Designing a minibinder against the E3 ubiquitin-protein ligase RNF180

The target is RNF180 from Chalcidoidea, possibly a single domain of it: MPAKVSFRETRLRHYIALLKIYLPRSRAILVIKLRCTQITEIKCKRCRTMLFTEEASPSLTAHGQAIGVGARNTRCNSDVPEDCLFLAEDSMPDWIHEVVDRENWTKGKLHCPLCHARIGTFDFVSSKKCHCGEYVPPPIRITYSKIDVPHR

The starting binder has 91 residues: GKKYLKIKDLLKILKETFKEFFGDELGEEIDELLEVFKENFPEELSKESIKIIRRFFIRAFIVINIGEENLEELVKKFNKKLKKKIKKALQ

The site has two parts. A target helix presents Leu12, Tyr15, Ile16, Leu19 and Leu23, bordered by the positive Arg8, Arg11, Arg13 and Lys20. Beside it, target loops present Trp105, Phe124 and Val125 among polar residues. The binder meets these surfaces mainly with helices 2, 3 and 4. All structures and binding outcomes here are computed rather than measured.

1. The first round tries F56I in helix 3, where Phe56 touches target Leu19, Tyr22 and Leu23 and its backbone hydrogen-bonds to target Tyr15. In the mutant, predicted binding is preserved. Isoleucine keeps the hydrogen bond and both leucine contacts, so the aromatic ring seems dispensable. The starting design remains the baseline.

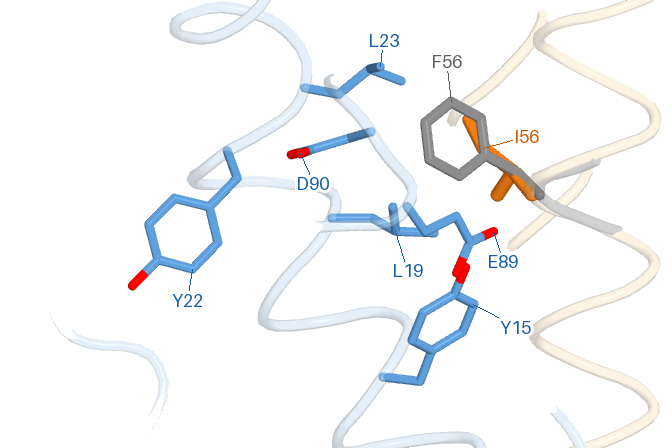
F56I, with the old side chain gray, the new one orange, and target residues including Tyr15, Leu19 and Leu23 blue. Here and below, any dashes link polar atoms that lie close in one sampled model; the text follows the consensus of the predictions, so the two can differ.

2. I64F changes a helix 3 residue that lies against target Arg8 and Leu12, its backbone bonded to target Arg11. This substitution reduces predicted binding and is dropped. The complex cannot be modelled reliably, but a rigid ring may be too bulky here.

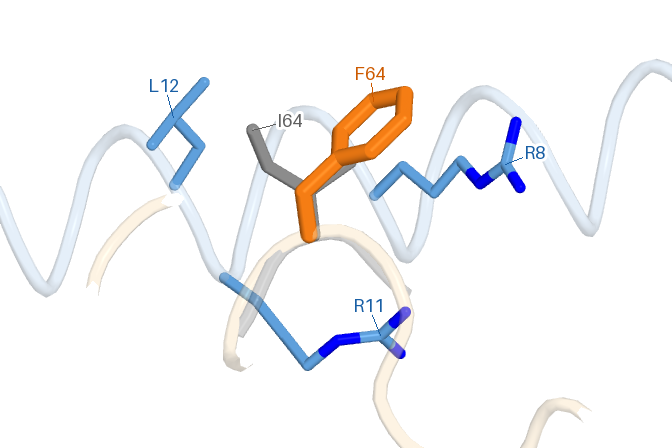
I64F beside target Arg8, Arg11 and Leu12.

3. R54M+F56K alters two helix 3 residues: Arg54, which forms a salt bridge with target Asp101, and Phe56, on the target's leucines. Of baseline and variant, the better predicted binder is the baseline. The variant's placement is uncertain. Losing the salt bridge, putting a charge on a hydrophobic patch, or both could be responsible.

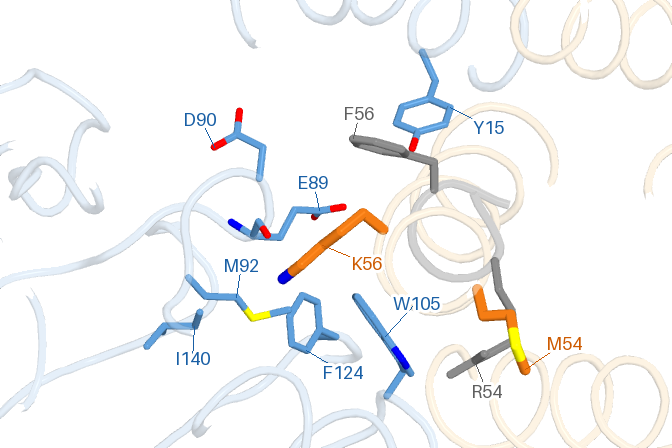
R54M+F56K laid onto the earlier design's pose, with target Tyr15, Glu89, Asp90 and Trp105.

4. R59M replaces a helix 3 arginine that touches target Tyr15, pairs with target Glu89 and hydrogen-bonds to the backbone of target Phe124. The mutant shows enhanced predicted binding. Methionine contacts all three and adds target Trp105, suggesting that this aromatic cluster prefers a flexible nonpolar chain to a charge. R59M joins the baseline.

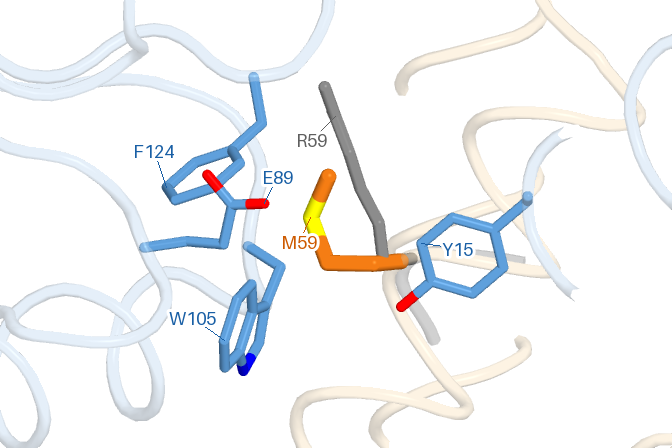
R59M among target Tyr15, Glu89, Trp105 and Phe124.

5. I62V shortens a helix 3 side chain resting on target Phe124. In this binder, it sharply reduces predicted binding and is discarded. No dependable model of the complex emerges. The missing carbon may be needed to fill space against the ring or within the binder.

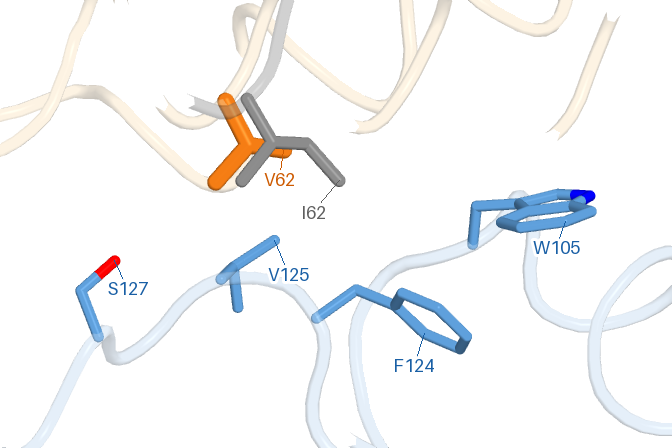
I62V near target Trp105, Phe124 and Val125.

6. F41L changes a binder loop residue that touches target Leu23. Between the two designs, the prediction favors the baseline by far. The variant cannot be placed with confidence, and the old contact hardly explains so large an effect. Perhaps the ring supports the binder's own fold.

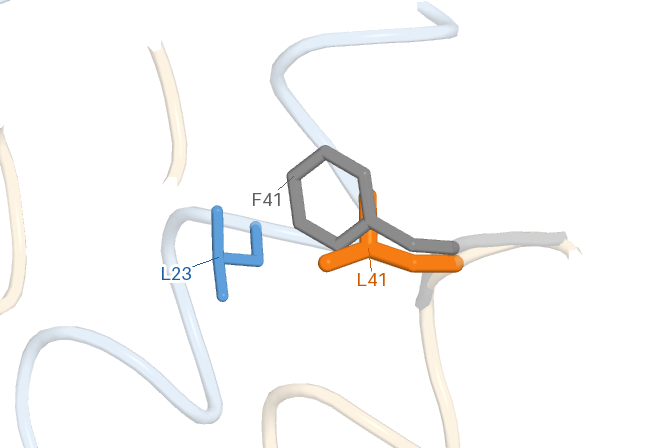
F41L beside target Leu23.

7. F22L+K83A alters Phe22 in helix 1, which contacts target Arg8, and Lys83 in helix 4, which forms a salt bridge and a hydrogen bond with target Asp101. Predicted binding is diminished, and the pair is dropped. Leu22 only grazes the arginine, and Ala83 makes no lasting target contact. Either loss could matter.

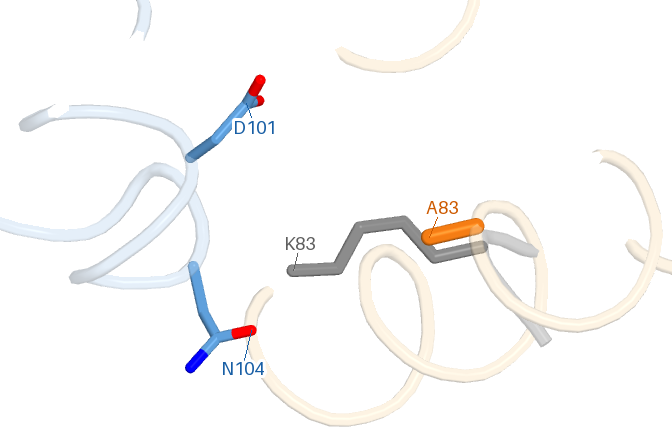
K83A near target Asp101 and Asn104.

8. N40V replaces a helix 2 asparagine lying against target Leu23. The substitution does not appreciably alter predicted binding, so the baseline stands. Valine keeps that contact and hydrogen-bonds to target Arg27 through its backbone, which requires no particular side chain.

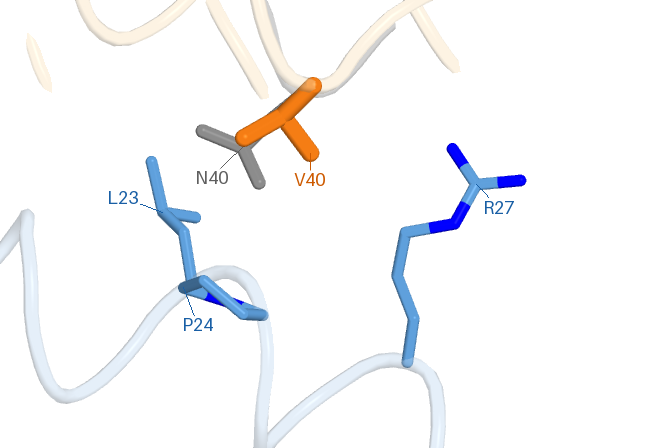
N40V with target Leu23, Pro24 and Arg27.

9. E32Q+R55H spans helices 2 and 3. Glu32 touches target Ile16 and pairs with target Lys20, while Arg55 touches target Trp105 and hydrogen-bonds to the backbone of target Glu89 and Asp90. Of the two designs, the baseline is much the better predicted binder. Gln32 loses the salt bridge, and His55 trades the backbone bonds for one to target His97. Lost charge or lost reach may be responsible.

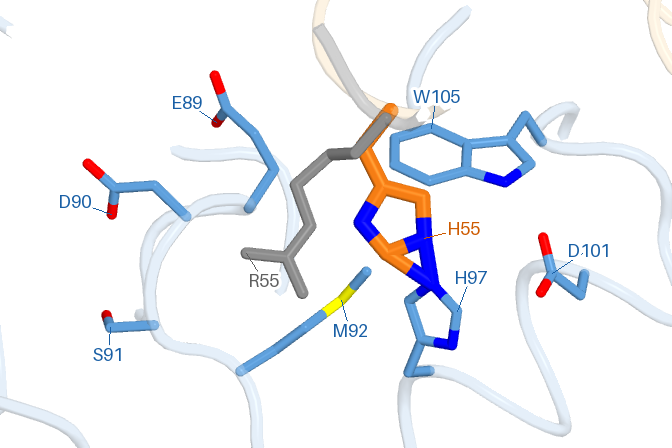
R55H with target Glu89, Asp90, His97 and Trp105.

10. K51R+I64V changes helix 3 at Lys51, against target His97, and Ile64, against target Arg8 and Leu12. Predicted binding is preserved, and neither substitution is kept. Arg51 adds a salt bridge to target Asp94 and a hydrogen bond to the histidine, while Val64 retains both contacts. Valine seems to fit where phenylalanine does not, although the two substitutions could offset each other.

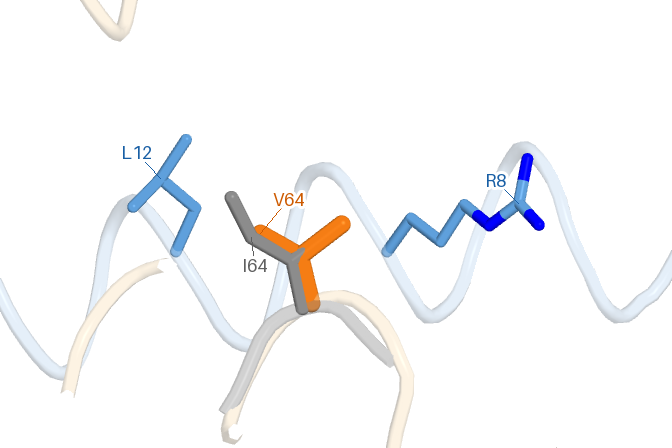
I64V beside target Arg8 and Leu12.

11. N40E puts a charge on the helix 2 position touching target Leu23. It leaves predicted binding about level and is not adopted. Glutamate makes the same contacts as valine, with no salt bridge to target Arg27, so this position appears tolerant.

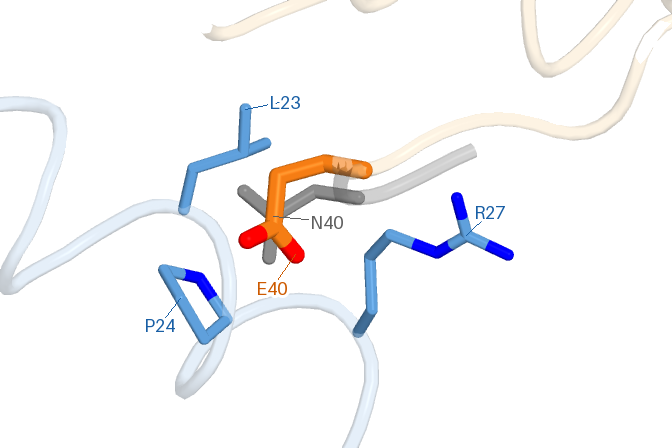
N40E with target Leu23, Pro24 and Arg27.

12. F56M returns to Phe56, which now contacts target Tyr15, Leu19, Tyr22, Leu23 and Asp90. Of baseline and variant, the far better predicted binder is the variant, which becomes the baseline. Methionine keeps the backbone bond to target Tyr15 and both leucine contacts but gains no partner, so its contacts alone do not explain the gain. It may settle onto the leucines more easily than a rigid ring or branched isoleucine, though isoleucine is tested only alongside binder Arg59.

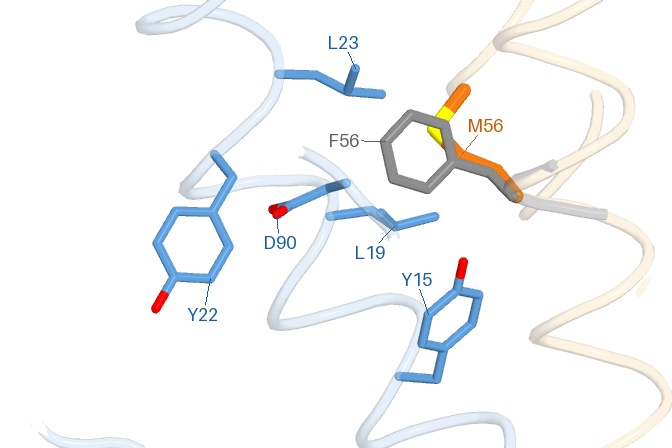
F56M among target Tyr15, Leu19, Tyr22, Leu23 and Asp90.

13. N79H+K80Q alters helix 4 neighbors that both touch target Asn104, with Asn79 also hydrogen-bonding to it. Predicted binding is enhanced, and both are carried forward. His79 keeps that bond and also lies against target Asp101 and Trp105, while Gln80 still touches the asparagine. The ring's broader contact is a plausible cause, but neither substitution is tested alone.

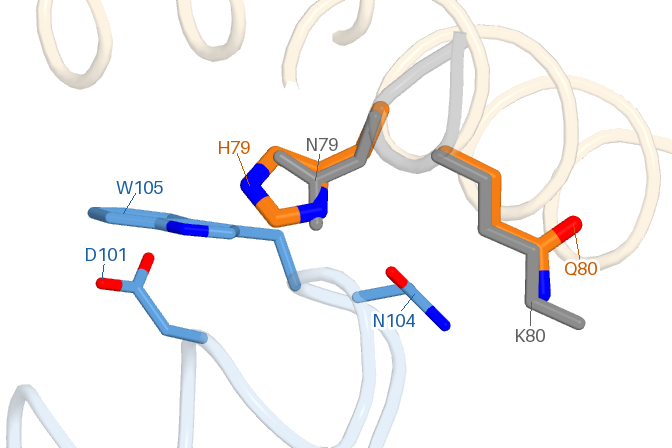
N79H+K80Q with target Asp101, Asn104 and Trp105.

14. E29F+E72R replaces two glutamates. Glu29 in helix 2 pairs with target Arg13, close to target Glu9, and Glu72 in helix 4 pairs with target Lys107. Together the substitutions greatly reduce predicted binding and are discarded. Both new residues stay in contact, but the salt bridges vanish and Arg72 faces a like charge, so the cost is probably electrostatic.

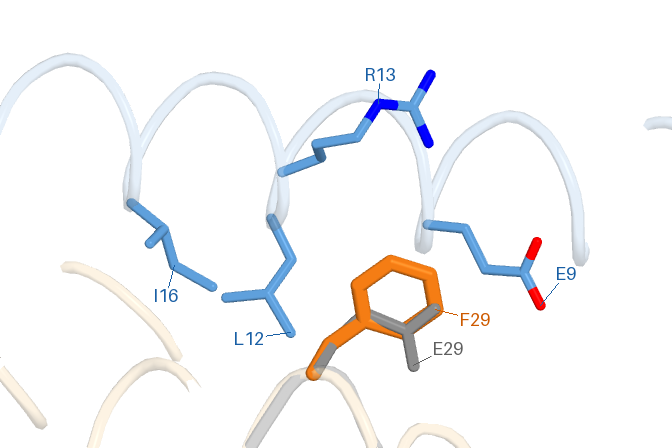
E29F near target Glu9, Leu12, Arg13 and Ile16.

15. E25M replaces a binder loop glutamate paired with target Arg8. Of baseline and variant, neither is clearly the better predicted binder, so Glu25 stays. Methionine only brushes target Val5 and Arg8. The salt bridge apparently contributes little, perhaps because water competes for it.

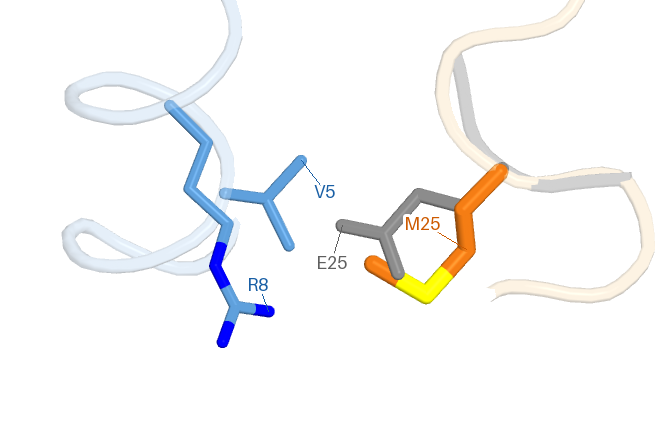
E25M near target Val5 and Arg8.

The best design carries F56M+R59M+N79H+K80Q and is predicted to bind far better than the start, with a confidently modelled interface: GKKYLKIKDLLKILKETFKEFFGDELGEEIDELLEVFKENFPEELSKESIKIIRRMFIMAFIVINIGEENLEELVKKFHQKLKKKIKKALQ

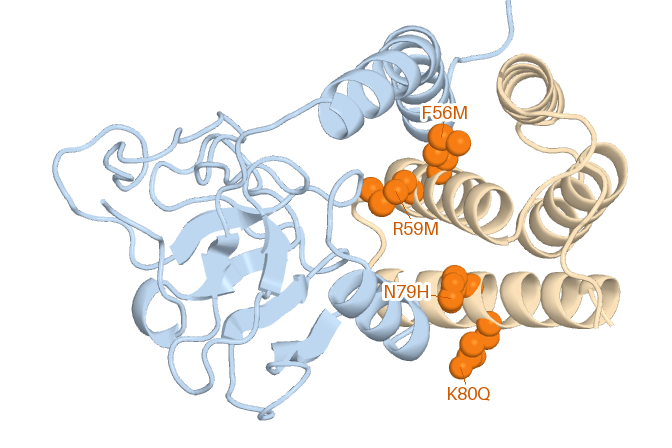
The final complex, with the target pale blue, the binder pale orange and side chains that differ from the start as orange spheres.

The predictions favor a binder whose helix 3 supplies a closely fitted hydrophobic center. Flexible methionines suit position 56, against target Leu19 and Leu23, and position 59, among target Tyr15, Trp105 and Phe124. Position 62 favors isoleucine over valine, and position 64 a branched aliphatic residue over a ring. Binder Phe41 is best retained, and His79 with Gln80 suits the surface around target Asn104.

Around this center, the predictions favor keeping binder Glu29, Glu32 and Glu72 opposite target Arg13, Lys20 and Lys107, and binder Arg54 and Arg55 near the target's acidic residues, although this evidence comes from paired substitutions. Binder positions 25 and 40 allow more freedom. The changes to avoid appear to be charges in the hydrophobic center, like charges facing each other in place of salt bridges, and the assumption that a conservative trim is harmless.